# Fitting a minibinder to an ATP-dependent endonuclease

How do you grip a protein surface that is part grease and part charge? The site on this ATP-dependent endonuclease from Planctomycetota mixes leucines, isoleucines, prolines and aromatic rings with arginines and an aspartate. A binder has to cover the nonpolar groups while leaving the polar ones either a partner or access to water.

The target sequence, which may be one domain of the enzyme: MIDTSNQGNLLSCHTKDNVRLLLVVEGLNDIEFLTRISRMLHTNDSSLPNLAEMEQRGELIFIPFGGGHVRAWAERLAPLARPEFHLYDHELPPETELRQQAALILNQRPRCQAVLTSKRSLENYLHPDALFAAGGIRPHFDDFDCVAELTARQLYQQRPGEIAWQLQPRRSQSRMANRAKRWLNTKAVEQMTVAMLQERDPDGEVISWLSAMKELLST

The starting design, a helical minibinder of 67 residues: SAREVLRRRLRGATDSELYVAVIYALAYLNDPDLRDEKERWIRQLERSGNPEEQAAGRELREIVFGR

Here is the predicted structure of the unmutated complex.
């Protein structure tokens, strides 16, 4: 009598983890950005999640899918049976359309939400004053500029005696842009304040992403 | 940590779909300490009698190791 039904302890062991959300992002730089920006926002408003603390408690797993095969990722983690929030960089066409298609697929699944950034990438949400506080540069950029390349170029131009940026091989420019992207998503984002974010992001998109993640935690 | 949680899920996986999903999640963690384990998981998928696992193993080998 009641052998397998009383094995609820065994079923609890199979589901014994605290994971409440899978947060799917394109890369490690996105993880670095989101953990830092969420900490700042959480300190200002404790009703918003602190993503780093959730990860430490085992409630959140970041999955950096790499940006490729985005449509496959709309279904790839479904067997894990956990809520998913996907944040895709907007990018430029034709990548934008691929991400929009993947988002449509994921958004049909219960307890899943995919959002594209309205700006080209997460770095475009940074305030120039934060870049200045972190590294003494204040590049001008619009919502769809490649902030990493502009930052790398301006940092390079601070070095006396170097040849012109455009004379650098493309491989060198790419390497400097990748280093700048790392710096933007760590050192620069650490200088962001609520006021800076409100100025760059007046519609409150970043806060809305955190709020949507919190709503998924409630399911 | 994410690595430890996903490893535990992998050891407890009782069906092919969960097994493959966990390996995809682990493979995409950019964790250099996982390099040997990723090779083993990918090889296990490639040697599987299950066509979906075989296809996943081939894809993951290309993504992770360029082959």

Nothing here was measured: the structures and the effects on binding all come from a prediction model. Each mutant is built on the best design so far, called the baseline, and compared with it. Every swap is in the binder.

## Y24H

The binder's Y24, on helix 2, rests against the target's W73 and R76. The bottom line on Y24H is much poorer predicted binding, so the baseline stays.

The model cannot place this mutant reliably, which leaves no new contacts to read. Histidine is smaller and more polar than tyrosine, and probably makes a poorer cover for a tryptophan and the flat face of an arginine.

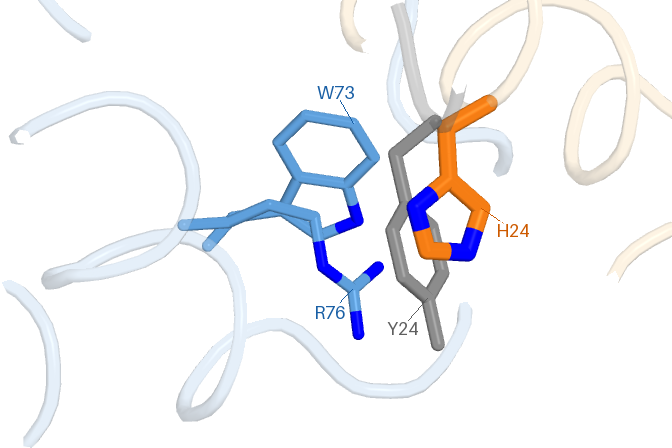
Y24H beside the target's W73 and R76, with the old side chain in gray, the new one in orange and target residues in blue. Only one of the repeated predictions is pictured each time, with dashes for its possible hydrogen bonds; the text goes by what most predictions agree on, which may be fewer bonds.

## R9E

On helix 1, the binder's R9 sits close to another positive charge, the target's R82. Reversing the binder's charge with R9E is expected to lower affinity sharply, and the swap is dropped.

The glutamate does form a salt bridge with target R82, but the binder also shifts on the surface. Arginine may contribute something through its length or hydrogen bonding that outweighs the repulsion.

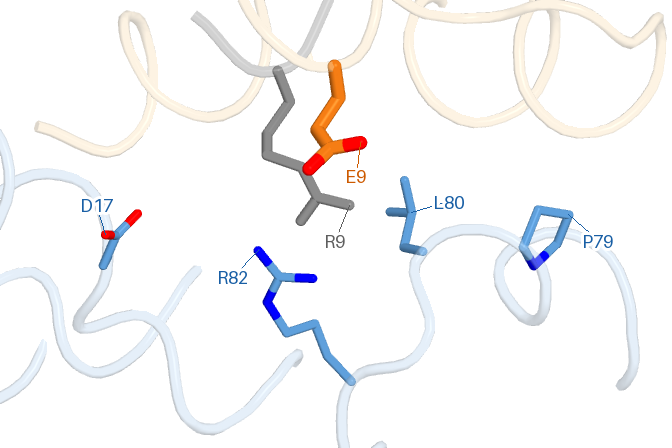
R9E with the target's D17, P79, L80 and R82.

## E17Y

The binder's E17, on helix 2, leans on the target's P79. When E17Y is introduced into the baseline, predicted binding is greatly weakened, so the tyrosine is not kept.

No dependable binding arrangement emerges. Aromatic rings often stack well on proline, but this spot may lack room for a broad, rigid side chain.

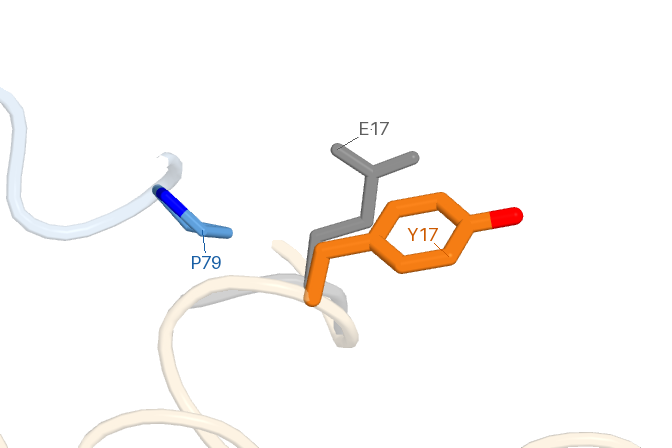
E17Y laid onto the earlier design's pose, next to the target's P79.

## E17K/Y28H

Two helix 2 residues change together: E17, which touches the target's P79, and Y28, which lies against the target's P64, F65 and W73. Per the model, binding moves upward after E17K/Y28H, and this mutant becomes the baseline.

Both new side chains keep their predecessors' neighbors. In this baseline, the binder's H28 also hydrogen bonds to the backbone of target F65, a plausible source of the gain. Lysine's flexible carbon chain can lie along a proline much as glutamate's does. Because the swaps arrive together, neither can claim the credit.

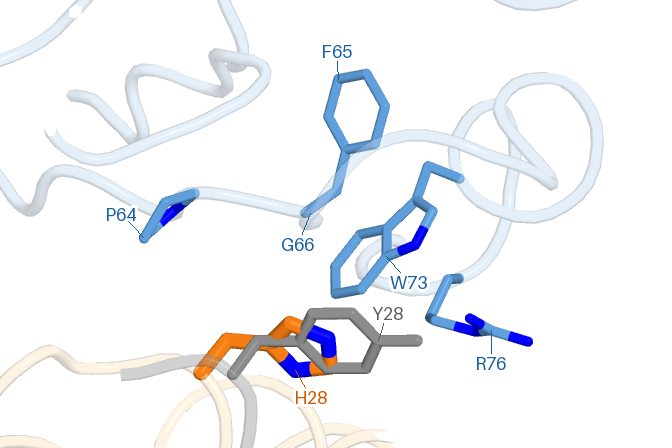
Y28H among the target's P64, F65, G66, W73 and R76.

## R9K/A21I

The binder's R9, still near target R82, now donates a hydrogen bond to the backbone of target L80. Its A21, on helix 2, meets target P79. Assuming the binder acquires R9K/A21I, the complex is predicted to be far less stable. Neither swap is carried forward.

The mutant's position on the target is uncertain. Lysine may fail to reproduce arginine's hydrogen bond, isoleucine may crowd the proline, or both may happen.

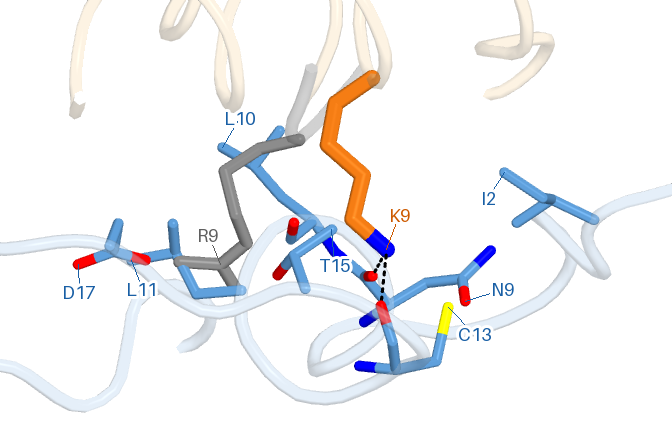
R9K with target residues including L10, L11, C13 and D17.

## A25Y

The binder's A25, on helix 2, only grazes the target's I63 and L77. The verdict on A25Y is far poorer predicted binding, and alanine stays.

The model finds no convincing way to dock the mutant. Light contact need not mean spare room, and a tyrosine ring is probably more than this gap can hold.

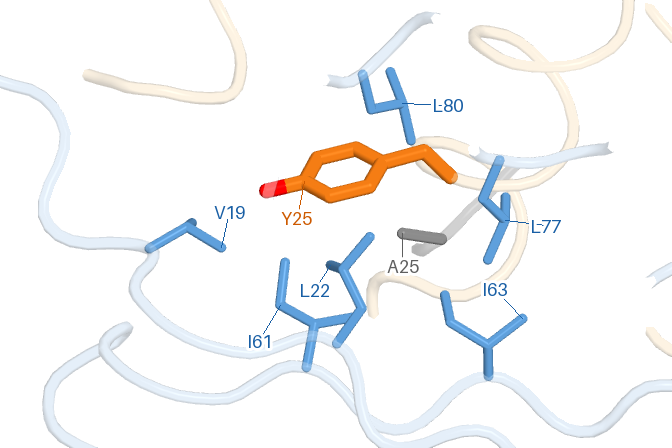
A25Y with target residues including I61, I63, L77 and L80.

## L18F

Also on helix 2, the binder's L18 nestles against the target's P79 and L80. L18F is expected to lower affinity for the target, so the baseline keeps its leucine.

Phenylalanine reaches the same partners, and the binder's A21 even gains contact with target L80. The contacts therefore don't explain the loss, though a flat ring may fit less snugly than a branched chain.

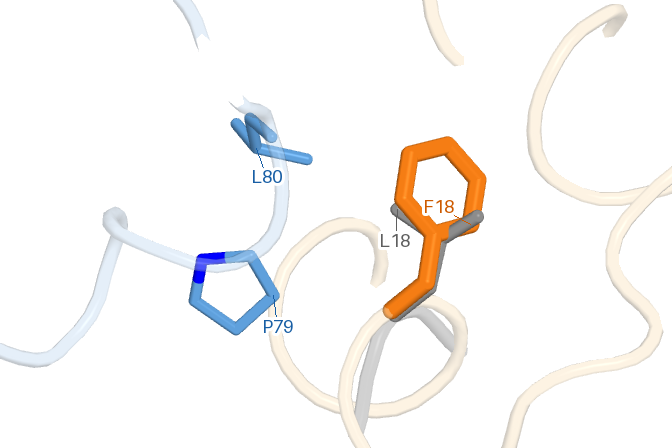
L18F against the target's P79 and L80.

## A25G

This swap removes the methyl group with which the binder's A25 brushes target I63 and L77. With A25G in the baseline, modelled binding is severely weakened, and the swap is discarded.

There is no trustworthy pose to inspect. Glycine gives up a little nonpolar surface and tends to destabilize helices, so it may loosen helix 2, which supplies much of the interface.

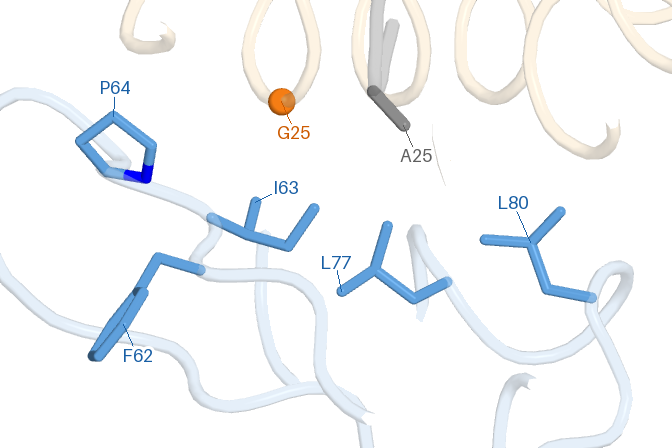
A25G near the target's F62, I63, P64, L77 and L80.

## A25L

Leucine offers a larger, helix-friendly side chain where the binder's A25 just reaches target I63 and L77. According to the model, A25L sends binding steeply downward, leaving the baseline unchanged.

The leucine does press against target I63, L77 and L80, so added contact alone is not enough. With tyrosine, glycine and leucine all losing, the likeliest reading is that this position needs a residue that is both small and good at holding a helix.

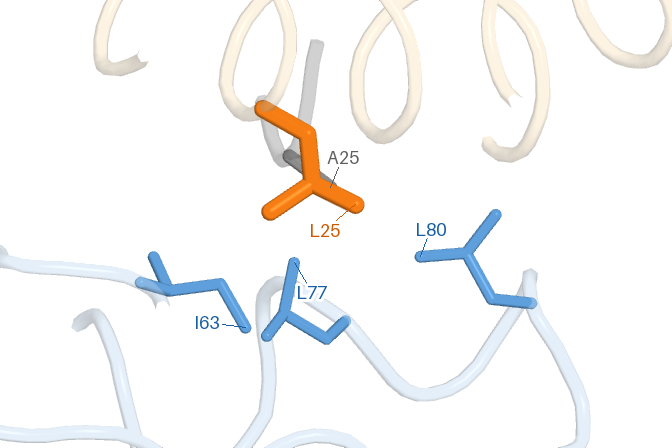
A25L with the target's I63, L77 and L80.

## L6I/T14I

The binder's L6, on helix 1, sits against target I61, while its loop residue T14 has no lasting contact with the target. If the binder takes on L6I/T14I, the computed complex is much less stable. Both swaps are left behind.

The model no longer settles on a clear placement. Isoleucine branches right beside the backbone, which could disturb helix 1 or its fit to the target, but the greasier loop could also be responsible.

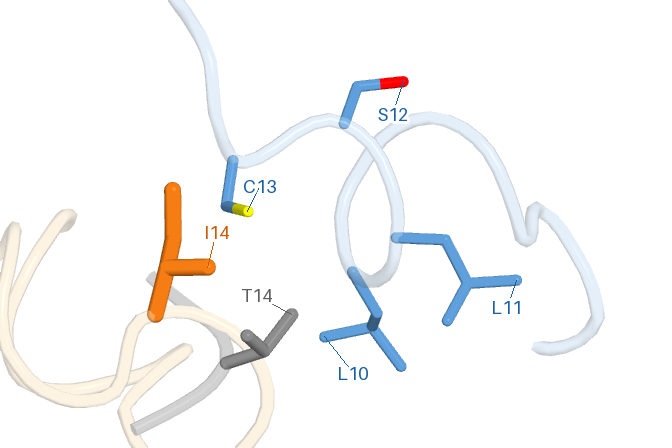
T14I laid onto the earlier design's pose, with the target's L10, L11, S12 and C13.

## L6V

Here the binder's L6, the partner of target I61, changes alone. For L6V, the prediction comes down to much poorer binding, and leucine remains.

Again the binder cannot be placed with confidence. Valine is shorter than leucine and, like isoleucine, branches early and is less at home in a helix. Both mutants fit the idea that leucine's shape matters here as well as its greasiness.

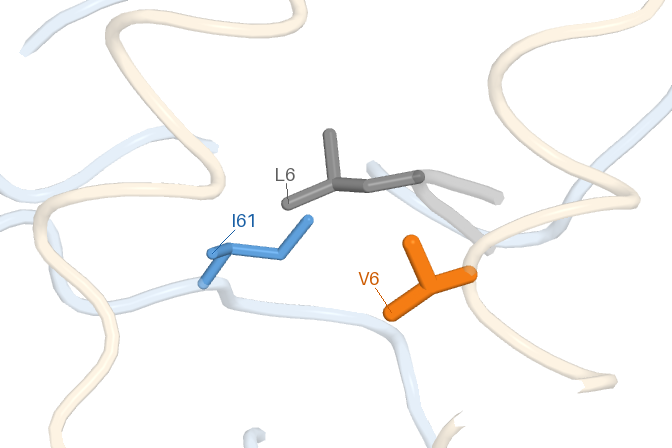
L6V laid onto the earlier design's pose, beside the target's I61.

## N50D

N50 lies in a binder loop and makes no consistent contact with the target. N50D is expected to raise affinity, and it joins E17K/Y28H in the baseline.

The aspartate makes no consistent contact either, so the interface offers no explanation. It might steady the loop or usefully alter the binder's overall charge, but those are guesses.

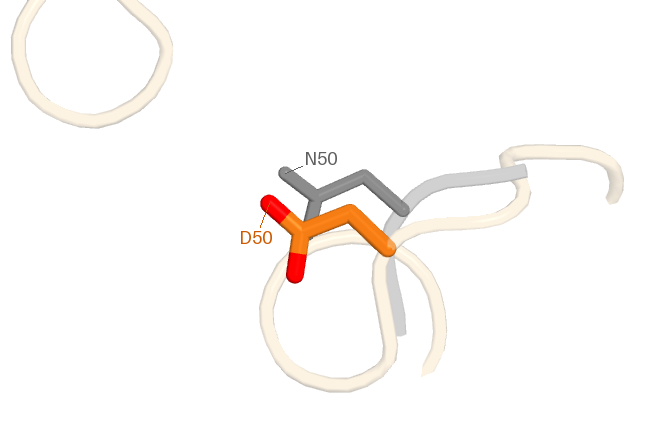
N50D, with no target residue close enough to draw.

## Y24F/H28F

The binder's Y24 touches target W73 and R76. Its H28 contacts target P64, F65 and W73 and hydrogen bonds to the backbone of that F65. When Y24F/H28F enters the baseline, predicted binding is greatly weakened, and the pair is set aside.

The binder shifts, with its F24 losing target W73 and its F28 losing target P64. A phenylalanine side chain also cannot make histidine's hydrogen bond. That loss is a reasonable suspect, although this mutant alone cannot separate the swaps.

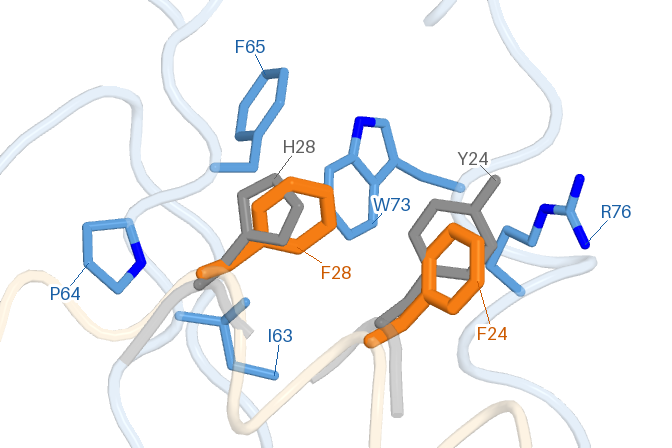
Y24F/H28F with the target's I63, P64, F65, W73 and R76.

## Y24F

On its own, Y24F just removes the hydroxyl from the binder ring that meets target W73 and R76. Per the model, binding moves neither up nor down to any real degree, and the baseline keeps tyrosine.

Phenylalanine holds on to both partners. Given the result with histidine, the six-membered ring seems to matter more than the hydroxyl. This also points to H28F, alone or in combination, as the trouble in the double mutant.

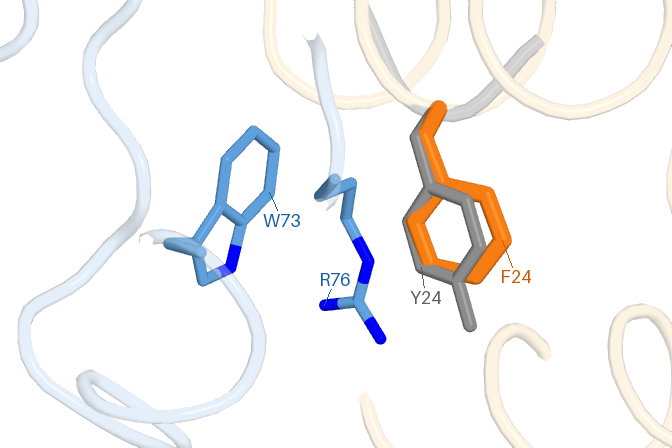
Y24F beside the target's W73 and R76.

## E59V

From helix 4, the binder's E59 forms a salt bridge with target R76. Should the binder acquire E59V, the complex is expected to be far less stable, so glutamate stays.

The binder adopts a different pose, with the valine against the target's L28 and R182. Valine cannot pair with a charge, and the move suggests that the salt bridge helps set the binder's orientation.

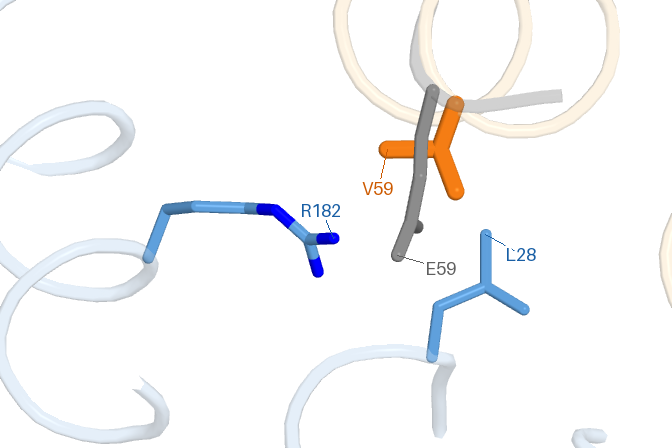
E59V with the target's L28 and R182, the old binder laid onto the new pose.

## R8Q

The binder's R8, on helix 1, makes only glancing contact with target K16. The upshot of R8Q is that predicted binding is essentially unaffected, and the swap is not adopted.

Glutamine has no regular partner on the target. This position seems peripheral enough that removing a positive charge near a lysine makes little difference.

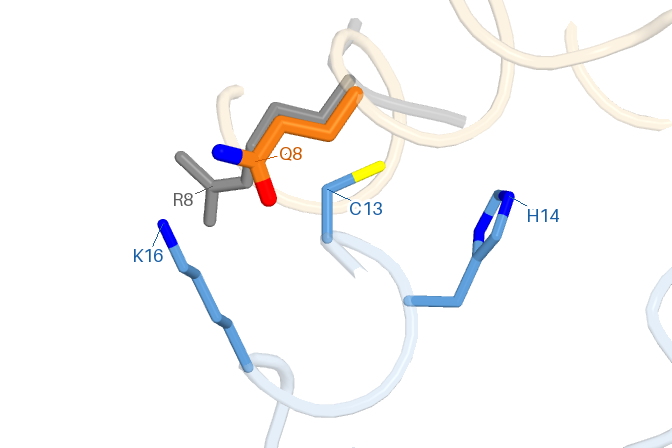
R8Q near the target's C13, H14 and K16.

## I63D

The binder's own I63, on helix 4, has no sustained contact with the target. Once I63D is introduced, modelled binding improves, and this mutant becomes the baseline.

The aspartate lightly touches target H69, and the binder's E59 now leans on that histidine too. Meanwhile, the binder's H28 trades its packing against target P64 for a hydrogen bond to that residue's backbone. The gain may come from these small adjustments together more than from the aspartate's own faint contact.

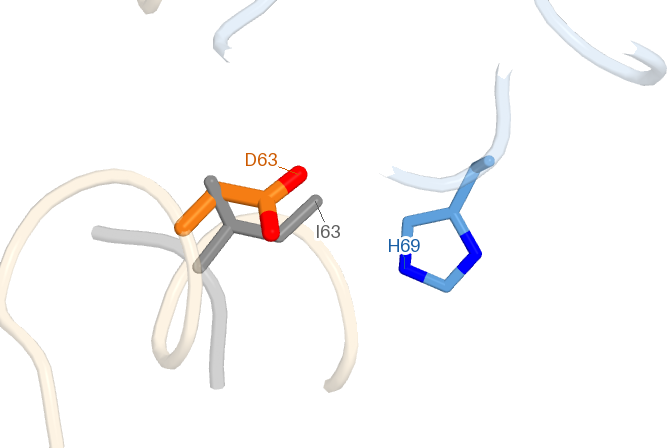
I63D next to the target's H69.

## E17K/Y28H/N50D/I63D

The best design overall carries these four swaps. It is predicted to bind far better than the starting design, and the model is confident about its interface.

Its sequence: SAREVLRRRLRGATDSKLYVAVIYALAHLNDPDLRDEKERWIRQLERSGDPEEQAAGRELREDVFGR

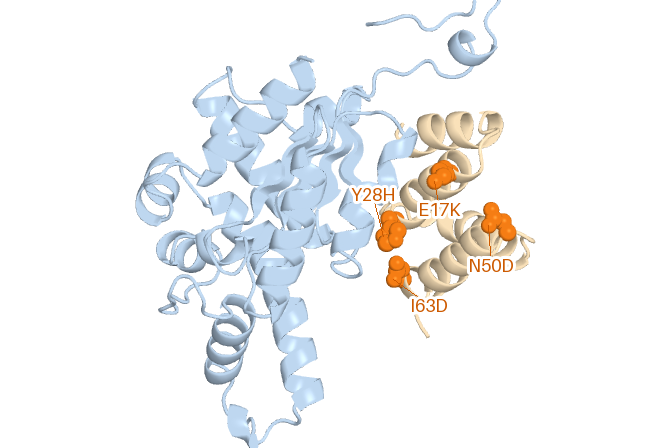
The final complex, with the target in pale blue, the binder in pale orange and the side chains changed by E17K/Y28H/N50D/I63D as orange spheres.

## What this target wants from a binder

The predictions favor a close nonpolar fit made from modest side chains. On helix 1, the binder's A2 and L6 cover target I61. On helix 2, its L18, A21 and V22 cover the patch formed by target P79 and L80. Among the residues tried, leucine is preferred at binder positions 6 and 18, and alanine at 25. Binder position 24 does best with a tyrosine or phenylalanine ring against target W73 and R76.

Around that core, the model favors specific polar partners. The binder's H28 bonds to the backbone of target P64 and F65, its R9 bonds to the backbone of target L80, and its E59 pairs with target R76. A flexible, charged side chain such as lysine suits binder position 17. Aspartates are favored at binder positions 50 and 63, despite little or no direct contact.

The predictions argue against adding aromatic bulk at binder positions 17, 18 or 25, and against leucine or glycine at 25, valine at 6, histidine at 24 and probably phenylalanine at 28. They also discourage giving up the salt bridge at binder position 59 or reversing the charge at 9. Both a new salt bridge and extra packing can accompany weaker predicted binding here, so judge each swap by how the whole binder sits afterward.